The target is a DUF2267 domain-containing protein from Staphylococcus.

Target sequence: MELNEENFNLLIHSVSELAEVLGENQFETKSISLLFLQMNFGENAFEKILTAFSRYVSNKTSEEIQYKDLKTIIDKHIPKDKSITPIVKYQIISGFANNYLPELIPLVEEMKSDIGFMINEKLDN

Starting minibinder: MSEEEIRERILALLEIIREMLEQAIEAGDEEHIEILRALARMLMRIYRERFGEEGLPDYPFNN

All structures here are modeled, and every binding outcome is a prediction, not a measurement.

Problem: Against the starting binder, our first reference, does predicted binding get better or worse with p.Leu13Phe, p.Met20Phe and p.Met42Leu?

Solution: Worse, most likely. In the reference, binder Leu13 and Met20 lie on helix 1, the first grazing the target around Val15, the second resting on its N-terminal residues. Binder Met42, on helix 2, meets target Val15, Ser31 and Leu34. The variant cannot be placed reliably, so contacts do not explain the decline.

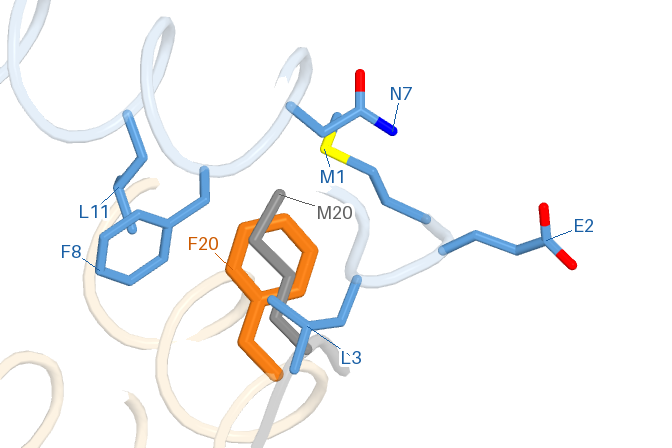
Binder p.Met20Phe is shown near target Met1, Leu3 and Phe8, with the old side chain gray, the new one orange and target residues blue. Here and below, any dashes link polar atoms that lie close in one sampled model; the discussion ignores those that don't recur across predictions.

Problem: Are p.Arg9Met and p.Leu39Val predicted to strengthen binding?

Solution: No, predicted binding gets weaker, and the pose is uncertain. Methionine cannot keep the salt bridge from binder Arg9 to target Glu17, and valine has less reach than binder Leu39, which touches target Leu11, Ile12 and Leu37. Either change could contribute.

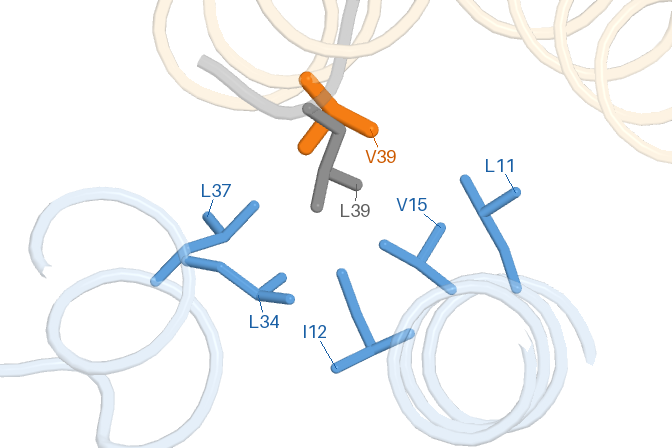
Binder p.Leu39Val is shown with target Leu11, Ile12 and Leu37.

Problem: Is the combination of p.Leu13Phe, p.Ala27Arg and p.Ile46Ala expected to enhance or reduce affinity?

Solution: It is expected to enhance it, and becomes the reference. Binder Phe13 lies against target Ser14, Val15 and Leu18, which leucine only grazed. Binder Arg27 hydrogen-bonds to the backbone of target Leu3, where alanine made no lasting contact. These gains may outweigh looser contact between binder position 46 and target Leu22, and the loss of the salt bridge to target Glu17.

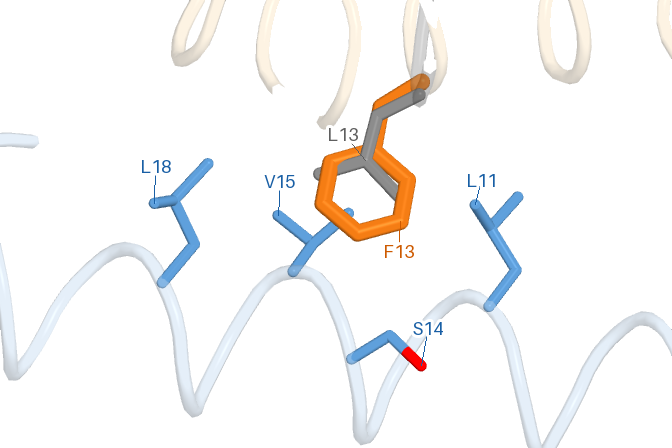
Binder p.Leu13Phe is shown with target Ser14, Val15 and Leu18.

Problem: Would dropping the variant with p.Gln23Glu, p.His32Gln and p.Met42Ser mean missing a better predicted binder?

Solution: No, predicted binding declines sharply, and no dependable pose emerges. Binder Gln23 hydrogen-bonds to the backbone of target Met1 and Leu3, and glutamate lacks its donor group. The other substitutions remove the binder's His32 ring from target Leu3 and Phe8, and its Met42 chain from target Val15 and Leu34. Their effects cannot be separated.

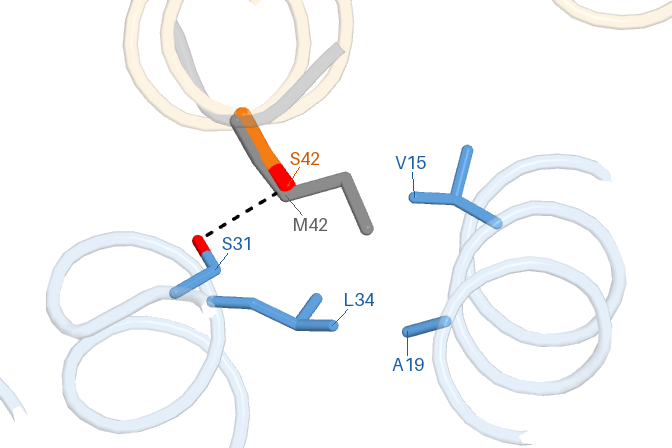
Binder p.Met42Ser is shown with target Val15, Ala19, Ser31 and Leu34.

Problem: Can you tell whether predicted binding gets worse or better with p.Met1Leu and p.His32Leu?

Solution: Worse, most likely. Binder position 1 still touches target Val21. Binder Leu32 keeps contact with target Leu3 and Phe8 but loses histidine's hydrogen bond to target Glu5, a plausible cause.

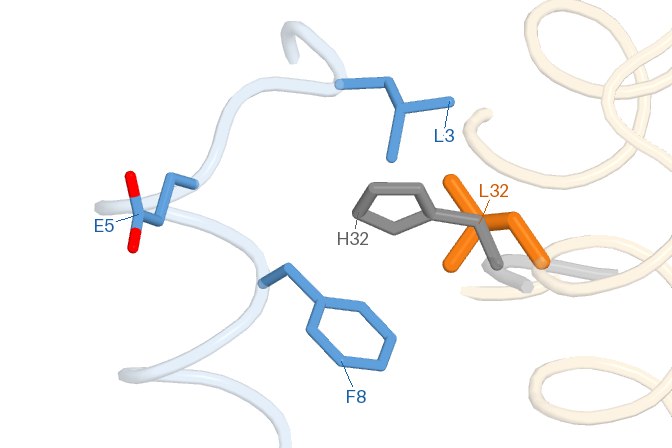
Binder p.His32Leu is shown with target Leu3, Glu5 and Phe8.

Problem: Do p.Glu34Asn and p.Leu39Gln strengthen modeled binding?

Solution: No, modeled binding gets far weaker, with no reliable placement. Asparagine removes a binder negative charge near target Glu43, which should ease repulsion. Glutamine, however, brings a polar amide to target Leu11, Val15 and Leu37, and burying it among hydrocarbons is probably costly.

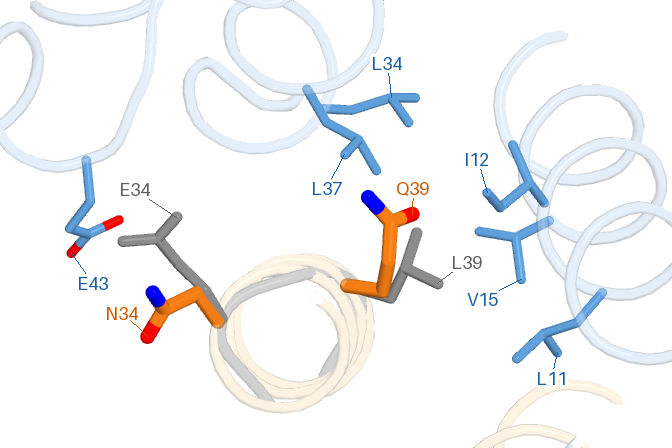
Binder p.Leu39Gln and p.Glu34Asn are overlaid on the earlier pose, with target Leu11, Val15, Leu37 and Glu43.

Problem: Are p.Ile17Thr, p.Leu39Trp and p.Met42Leu together expected to be affinity-enhancing or affinity-reducing?

Solution: They are expected to be enhancing, and this variant is the new reference. The binder shifts, with Trp39 against target Ile12, Val15 and Leu37, a nonpolar patch that may suit a broad ring. Binder position 42 leaves target Val15 and Leu34 for Leu37, Glu43 and Phe46. Binder Glu34 no longer sits near the like-charged target Glu43, while binder Thr17 only brushes target Leu11, which isoleucine contacted firmly.

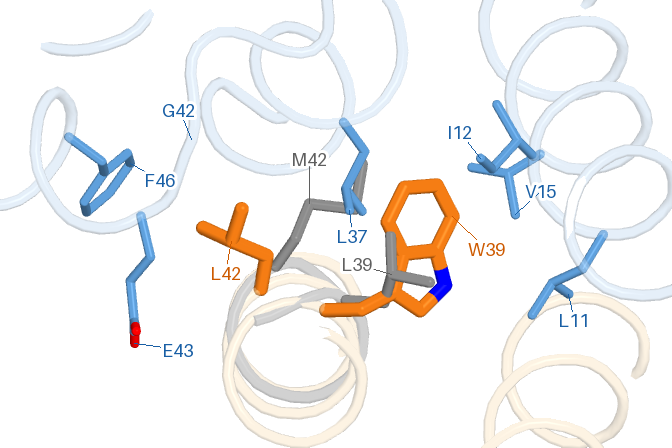
Binder p.Leu39Trp and p.Met42Leu are shown with target Ile12, Val15, Leu37 and Phe46, the old binder overlaid on the new pose.

Problem: If I leave out the variant with p.Glu34Arg, p.Trp39Ile and p.Leu42Glu, do I miss a predicted improvement?

Solution: No, predicted binding falls steeply. The pose moves, and binder Ile39 only skims the patch that tryptophan covered. Binder Glu42 hydrogen-bonds to target Ser31 but gives up target Leu37, Glu43 and Phe46. Binder position 34 stays out of steady contact, so lost nonpolar packing is the likelier explanation.

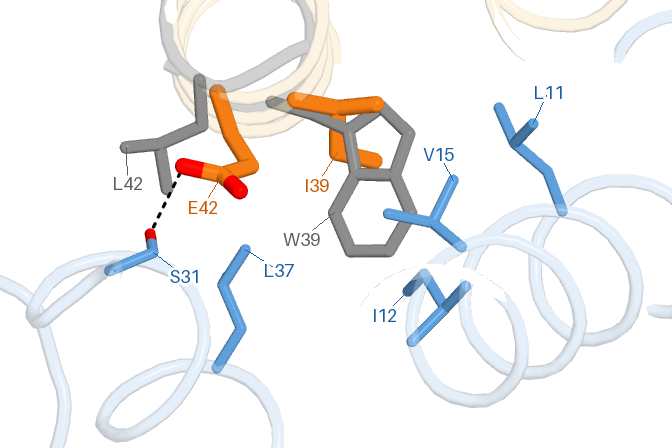
Binder p.Trp39Ile and p.Leu42Glu are shown with target Val15, Ser31 and Leu37, the old binder overlaid on the new pose.

Problem: Does computed binding get better or worse with p.Phe13Leu, p.Glu34Ala and p.Ala46Ile?

Solution: Much worse, most likely. The binder loses its ring beside target Val15 and Leu18, gains bulk beside target Leu34, and sheds a charge that had no steady partner. Without a trustworthy pose, the cause stays open.

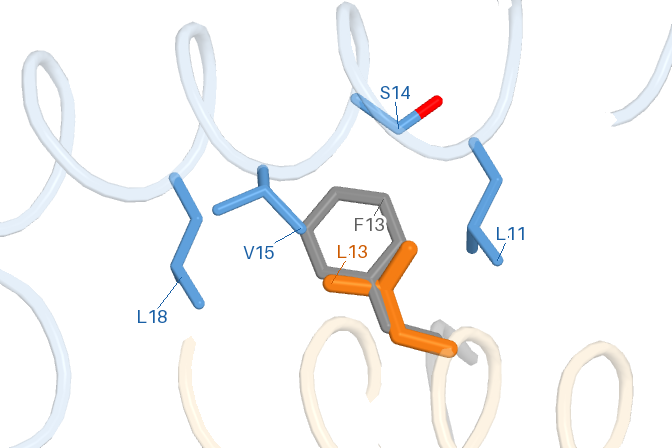
Binder p.Phe13Leu is shown with target Leu11, Ser14, Val15 and Leu18.

Problem: Are p.Phe13Leu and p.Trp39Ile predicted to tighten binding?

Solution: No, predicted binding is much weaker. In a shifted pose, binder Leu13 loses target Leu11, and binder Ile39 touches target Leu11 and Ile12 but no longer Val15 or Leu37. Binder Glu34 again approaches target Glu43. Two smaller side chains seem to fill this hydrophobic surface less well than two rings.

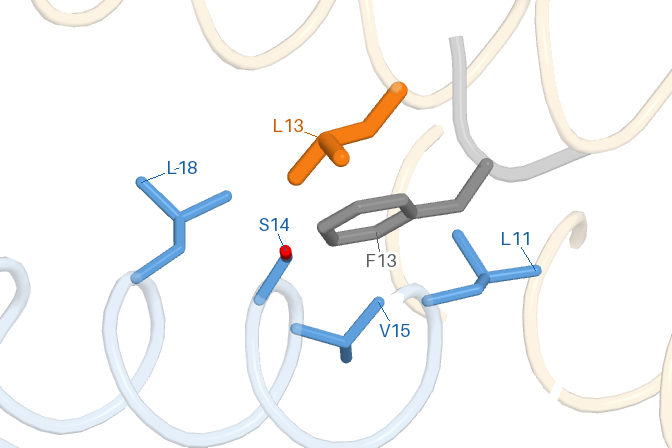
Target Leu11, Ser14, Val15 and Leu18 are drawn beside binder p.Phe13Leu.

Problem: Should we expect p.Met20Phe with p.His32Leu to raise or lower affinity?

Solution: The pair is expected to raise it, and both join the reference. Binder Phe20 keeps methionine's contacts with target Met1, Leu3, Asn7 and Phe8, and adds Glu2 and Leu11. Binder position 32 touches target Leu3 either way. Both substitutions appear earlier in losing variants, so context seems to matter: here, binder His32 has no hydrogen bond to target Glu5 left to lose.

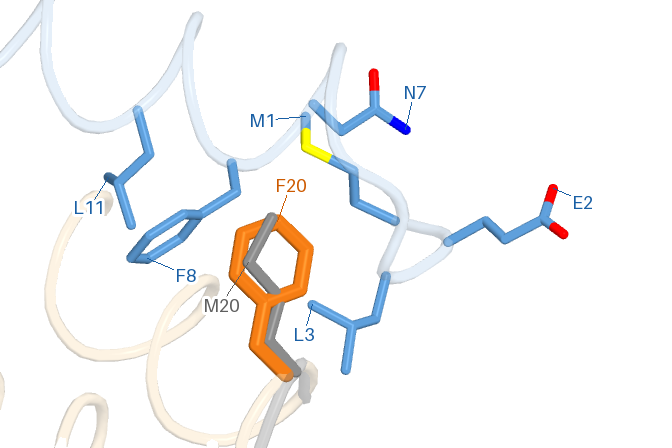
Binder p.Met20Phe is shown with target Met1, Glu2, Leu3, Phe8 and Leu11.

Problem: Would skipping the variant with p.Phe20Tyr and p.Ala38Val cost us a better predicted binder?

Solution: No, predicted binding drops greatly, and the pose is unresolved. Tyrosine adds a hydroxyl near target Leu3, Phe8 and Leu11, where it may lack room or a partner. Valine adds bulk where binder Ala38 grazes target Glu43, and it favors helices less. Either could be responsible.

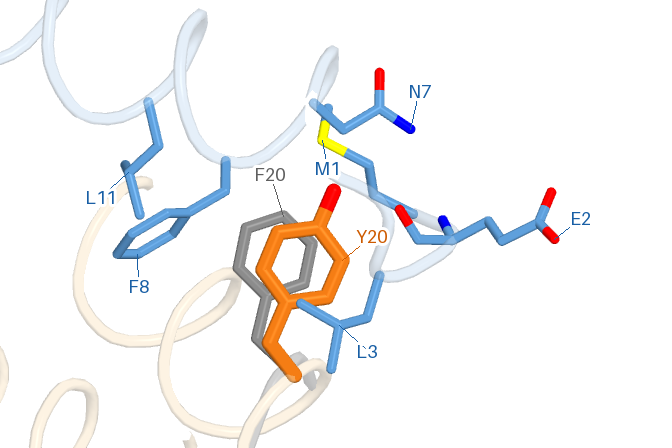
Binder p.Phe20Tyr is overlaid on the earlier pose, with target Leu3, Phe8 and Leu11.

Problem: Can you say whether modeled binding improves or worsens with p.Gln23Ser, p.Leu43Tyr and p.Ala46Arg?

Solution: Most likely it worsens greatly, and no convincing complex results. Serine is probably too short to keep binder Gln23's hydrogen bonds to the target backbone. Tyrosine and arginine may crowd target Leu37 and Leu34, the respective partners of binder Leu43 and Ala46.

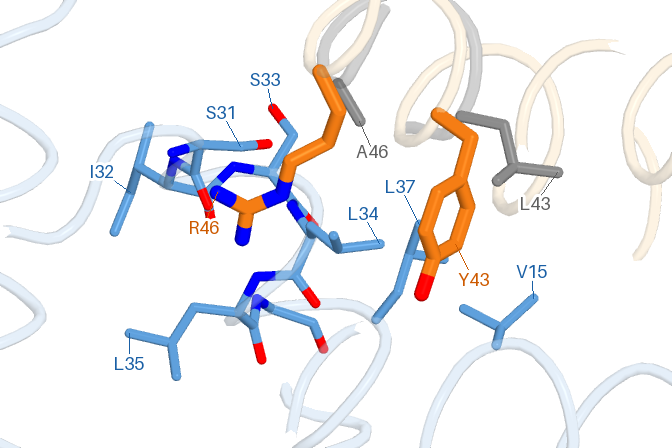
Binder p.Ala46Arg and p.Leu43Tyr are overlaid on the earlier pose, with target Ser33, Leu34 and Leu37.

Problem: Do p.Glu19Met, p.Arg27Leu and p.Leu43Val strengthen predicted binding?

Solution: No, it is predicted to be far weaker, with the binder's placement uncertain. Binder Glu19 and Arg27 hydrogen-bond to the backbone of target Met1 and Leu3 respectively, which nonpolar side chains cannot do. The shorter binder Val43 may also fall short of target Leu37.

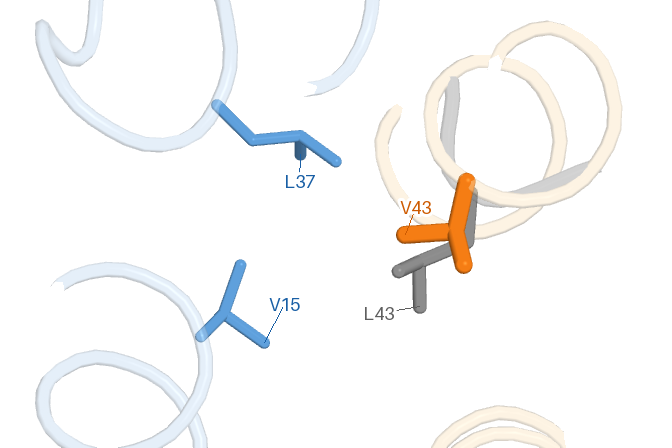
Binder p.Leu43Val is overlaid on the earlier pose, with target Val15 and Leu37.

Problem: Is the variant with p.Phe13Ile, p.Arg45Ser and p.Glu49Arg expected to gain or lose affinity?

Solution: It is expected to lose a great deal, and has no reliable pose. In the reference, binder Glu49 hydrogen-bonds to target Ser31, Ser33 and Tyr100 and to the backbone of Ile32 and Ser33. Arginine, a donor, is unlikely to replace this acceptor. The binder also gives up its Phe13 ring and its Arg45, which touches target Phe46 and hydrogen-bonds to target Tyr100.

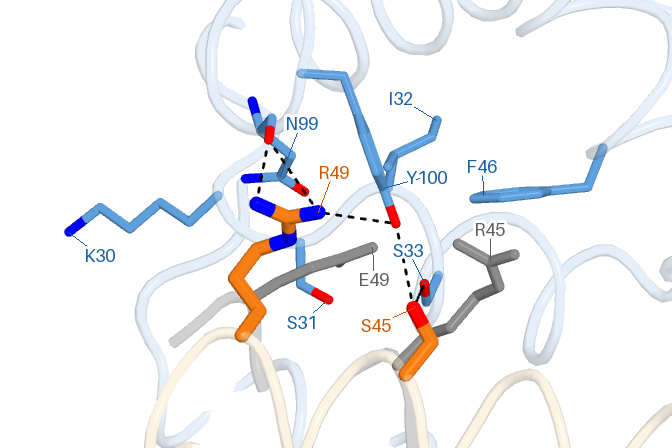
Binder p.Glu49Arg and p.Arg45Ser are shown with target Ser31, Ser33, Phe46 and Tyr100.

Problem: Would dropping the variant with p.Ala40Gly and p.Asn62His mean missing a better predicted binder?

Solution: Yes, it is predicted to bind better, and becomes the reference. Neither binder position, 40 in helix 2 or 62 in the tail, touches the target steadily before or after, so the contacts do not explain the gain.

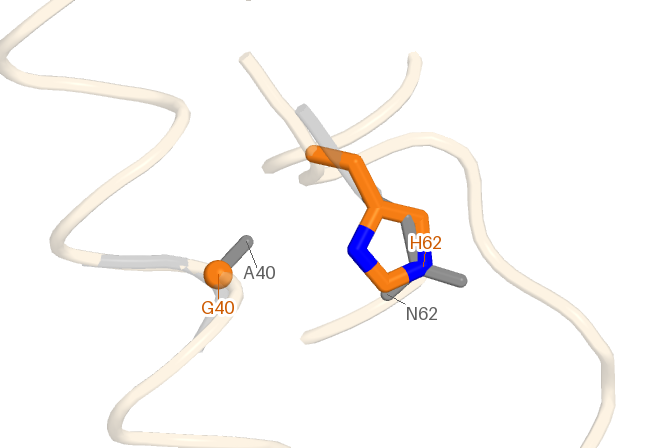
Binder p.Ala40Gly and p.Asn62His are shown, with no target residue near enough to draw.

Problem: Does predicted binding get worse or better with p.Phe13Leu, p.Leu42Met and p.Ala46Ile?

Solution: Most likely neither, so the reference stays. Binder Leu13 loses target Leu11, while binder Met42 and Ile46 keep their predecessors' partners and each add target Ser33. The changes may offset one another, suggesting that the ring at binder position 13 is not indispensable.

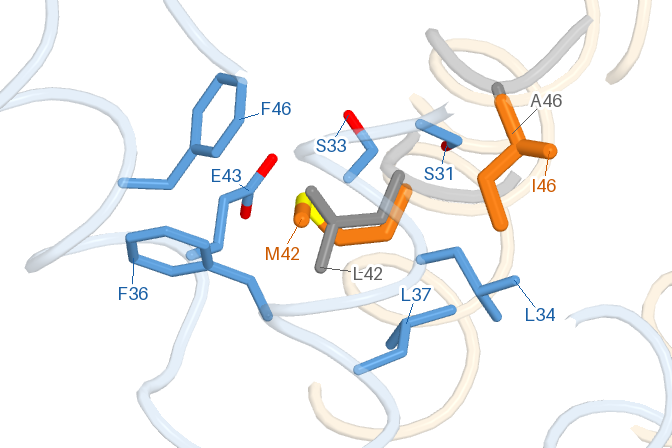
Binder p.Leu42Met and p.Ala46Ile are shown with target Ser33, Leu34, Leu37 and Phe46.

Problem: Do p.Arg9Val, p.Trp39Ile and p.Glu49Gln strengthen computed binding?

Solution: No, computed binding gets weaker. Binder position 9 still meets target Leu18, but binder Ile39 trades target Leu11, Ile12 and Val15 for Phe8. Binder Gln49 retains only a contact with target Asn99, losing glutamate's hydrogen bonds. Both nonpolar and polar losses probably contribute.

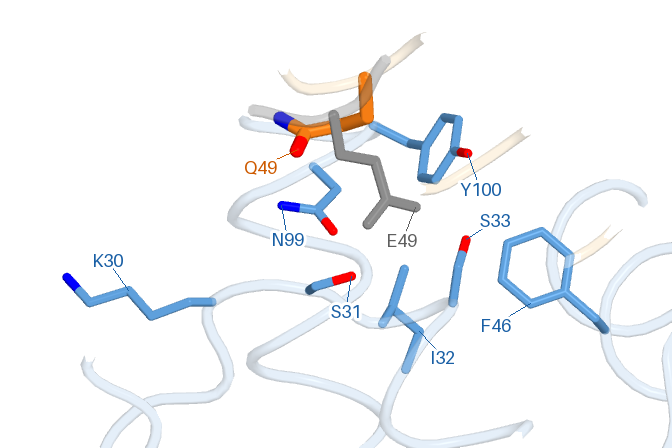
Binder p.Glu49Gln is shown with target Ser31, Ser33, Asn99 and Tyr100.

Problem: Is p.Phe13Leu with p.Glu49Gln expected to enhance or reduce affinity?

Solution: The pair is expected to reduce it. Binder Leu13 loses target Ser14 and Leu18. Binder Gln49 again forms none of glutamate's hydrogen bonds, even with Trp39 retained. The target's hydroxyl and backbone groups here appear to prefer a carboxylate, although the substitution is not tested alone.

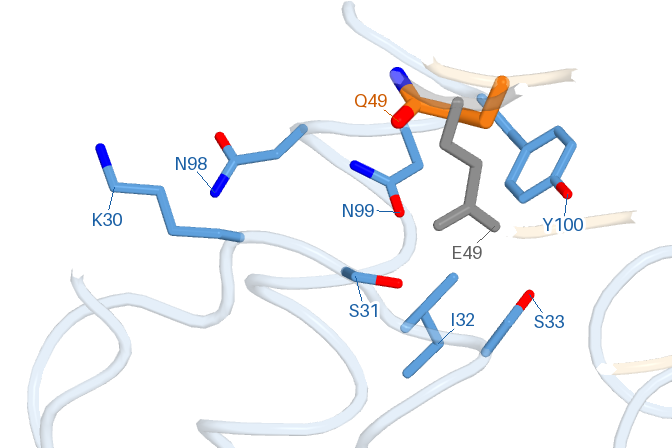
Target Ser31, Ile32, Ser33, Asn99 and Tyr100 are drawn beside binder p.Glu49Gln.

The best design overall is the reference that acquires p.Ala40Gly and p.Asn62His, and it is predicted to bind far better than the start. It also carries p.Leu13Phe, p.Ile17Thr, p.Met20Phe, p.Ala27Arg, p.His32Leu, p.Leu39Trp, p.Met42Leu and p.Ile46Ala.

Final minibinder: MSEEEIRERILAFLEITREFLEQAIERGDEELIEILRAWGRLLMRAYRERFGEEGLPDYPFHN

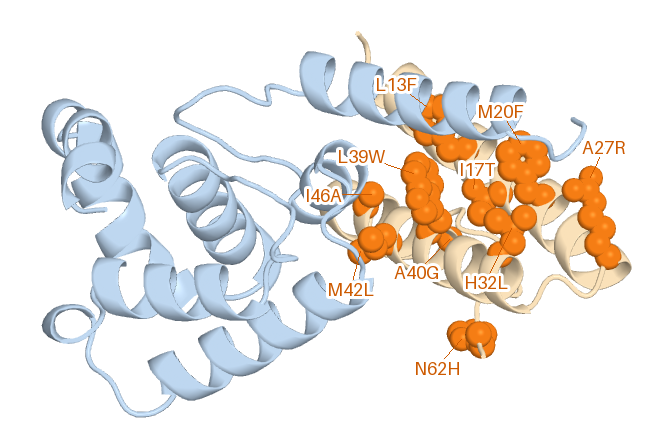
The final complex is shown with the target pale blue, the binder pale orange and side chains that differ from the start as orange spheres.

The predictions favor aromatic side chains on the target's hydrophobic face: binder Phe13 against target Leu11, Val15 and Leu18, binder Phe20 against target Leu3 and Phe8, and binder Trp39 against target Ile12, Val15 and Leu37. Medium-sized nonpolar residues at binder positions 42 and 43 extend that packing.

They also favor hydrogen bonds at the edges. Binder Glu19, Gln23 and Arg27 engage the target's N-terminal backbone, while binder Glu49 meets target Ser31, Ser33 and Tyr100. Binder Arg41 and Arg45 pair with target Glu43 and Tyr100 respectively.

The predictions disfavor variants with smaller or polar residues at binder position 39, serine or glutamate at 42, tyrosine at 20 or 43, arginine at 46, or no carboxylate at 49. Because every variant combines substitutions, these preferences are inferences, and they may change with the surrounding residues and the pose.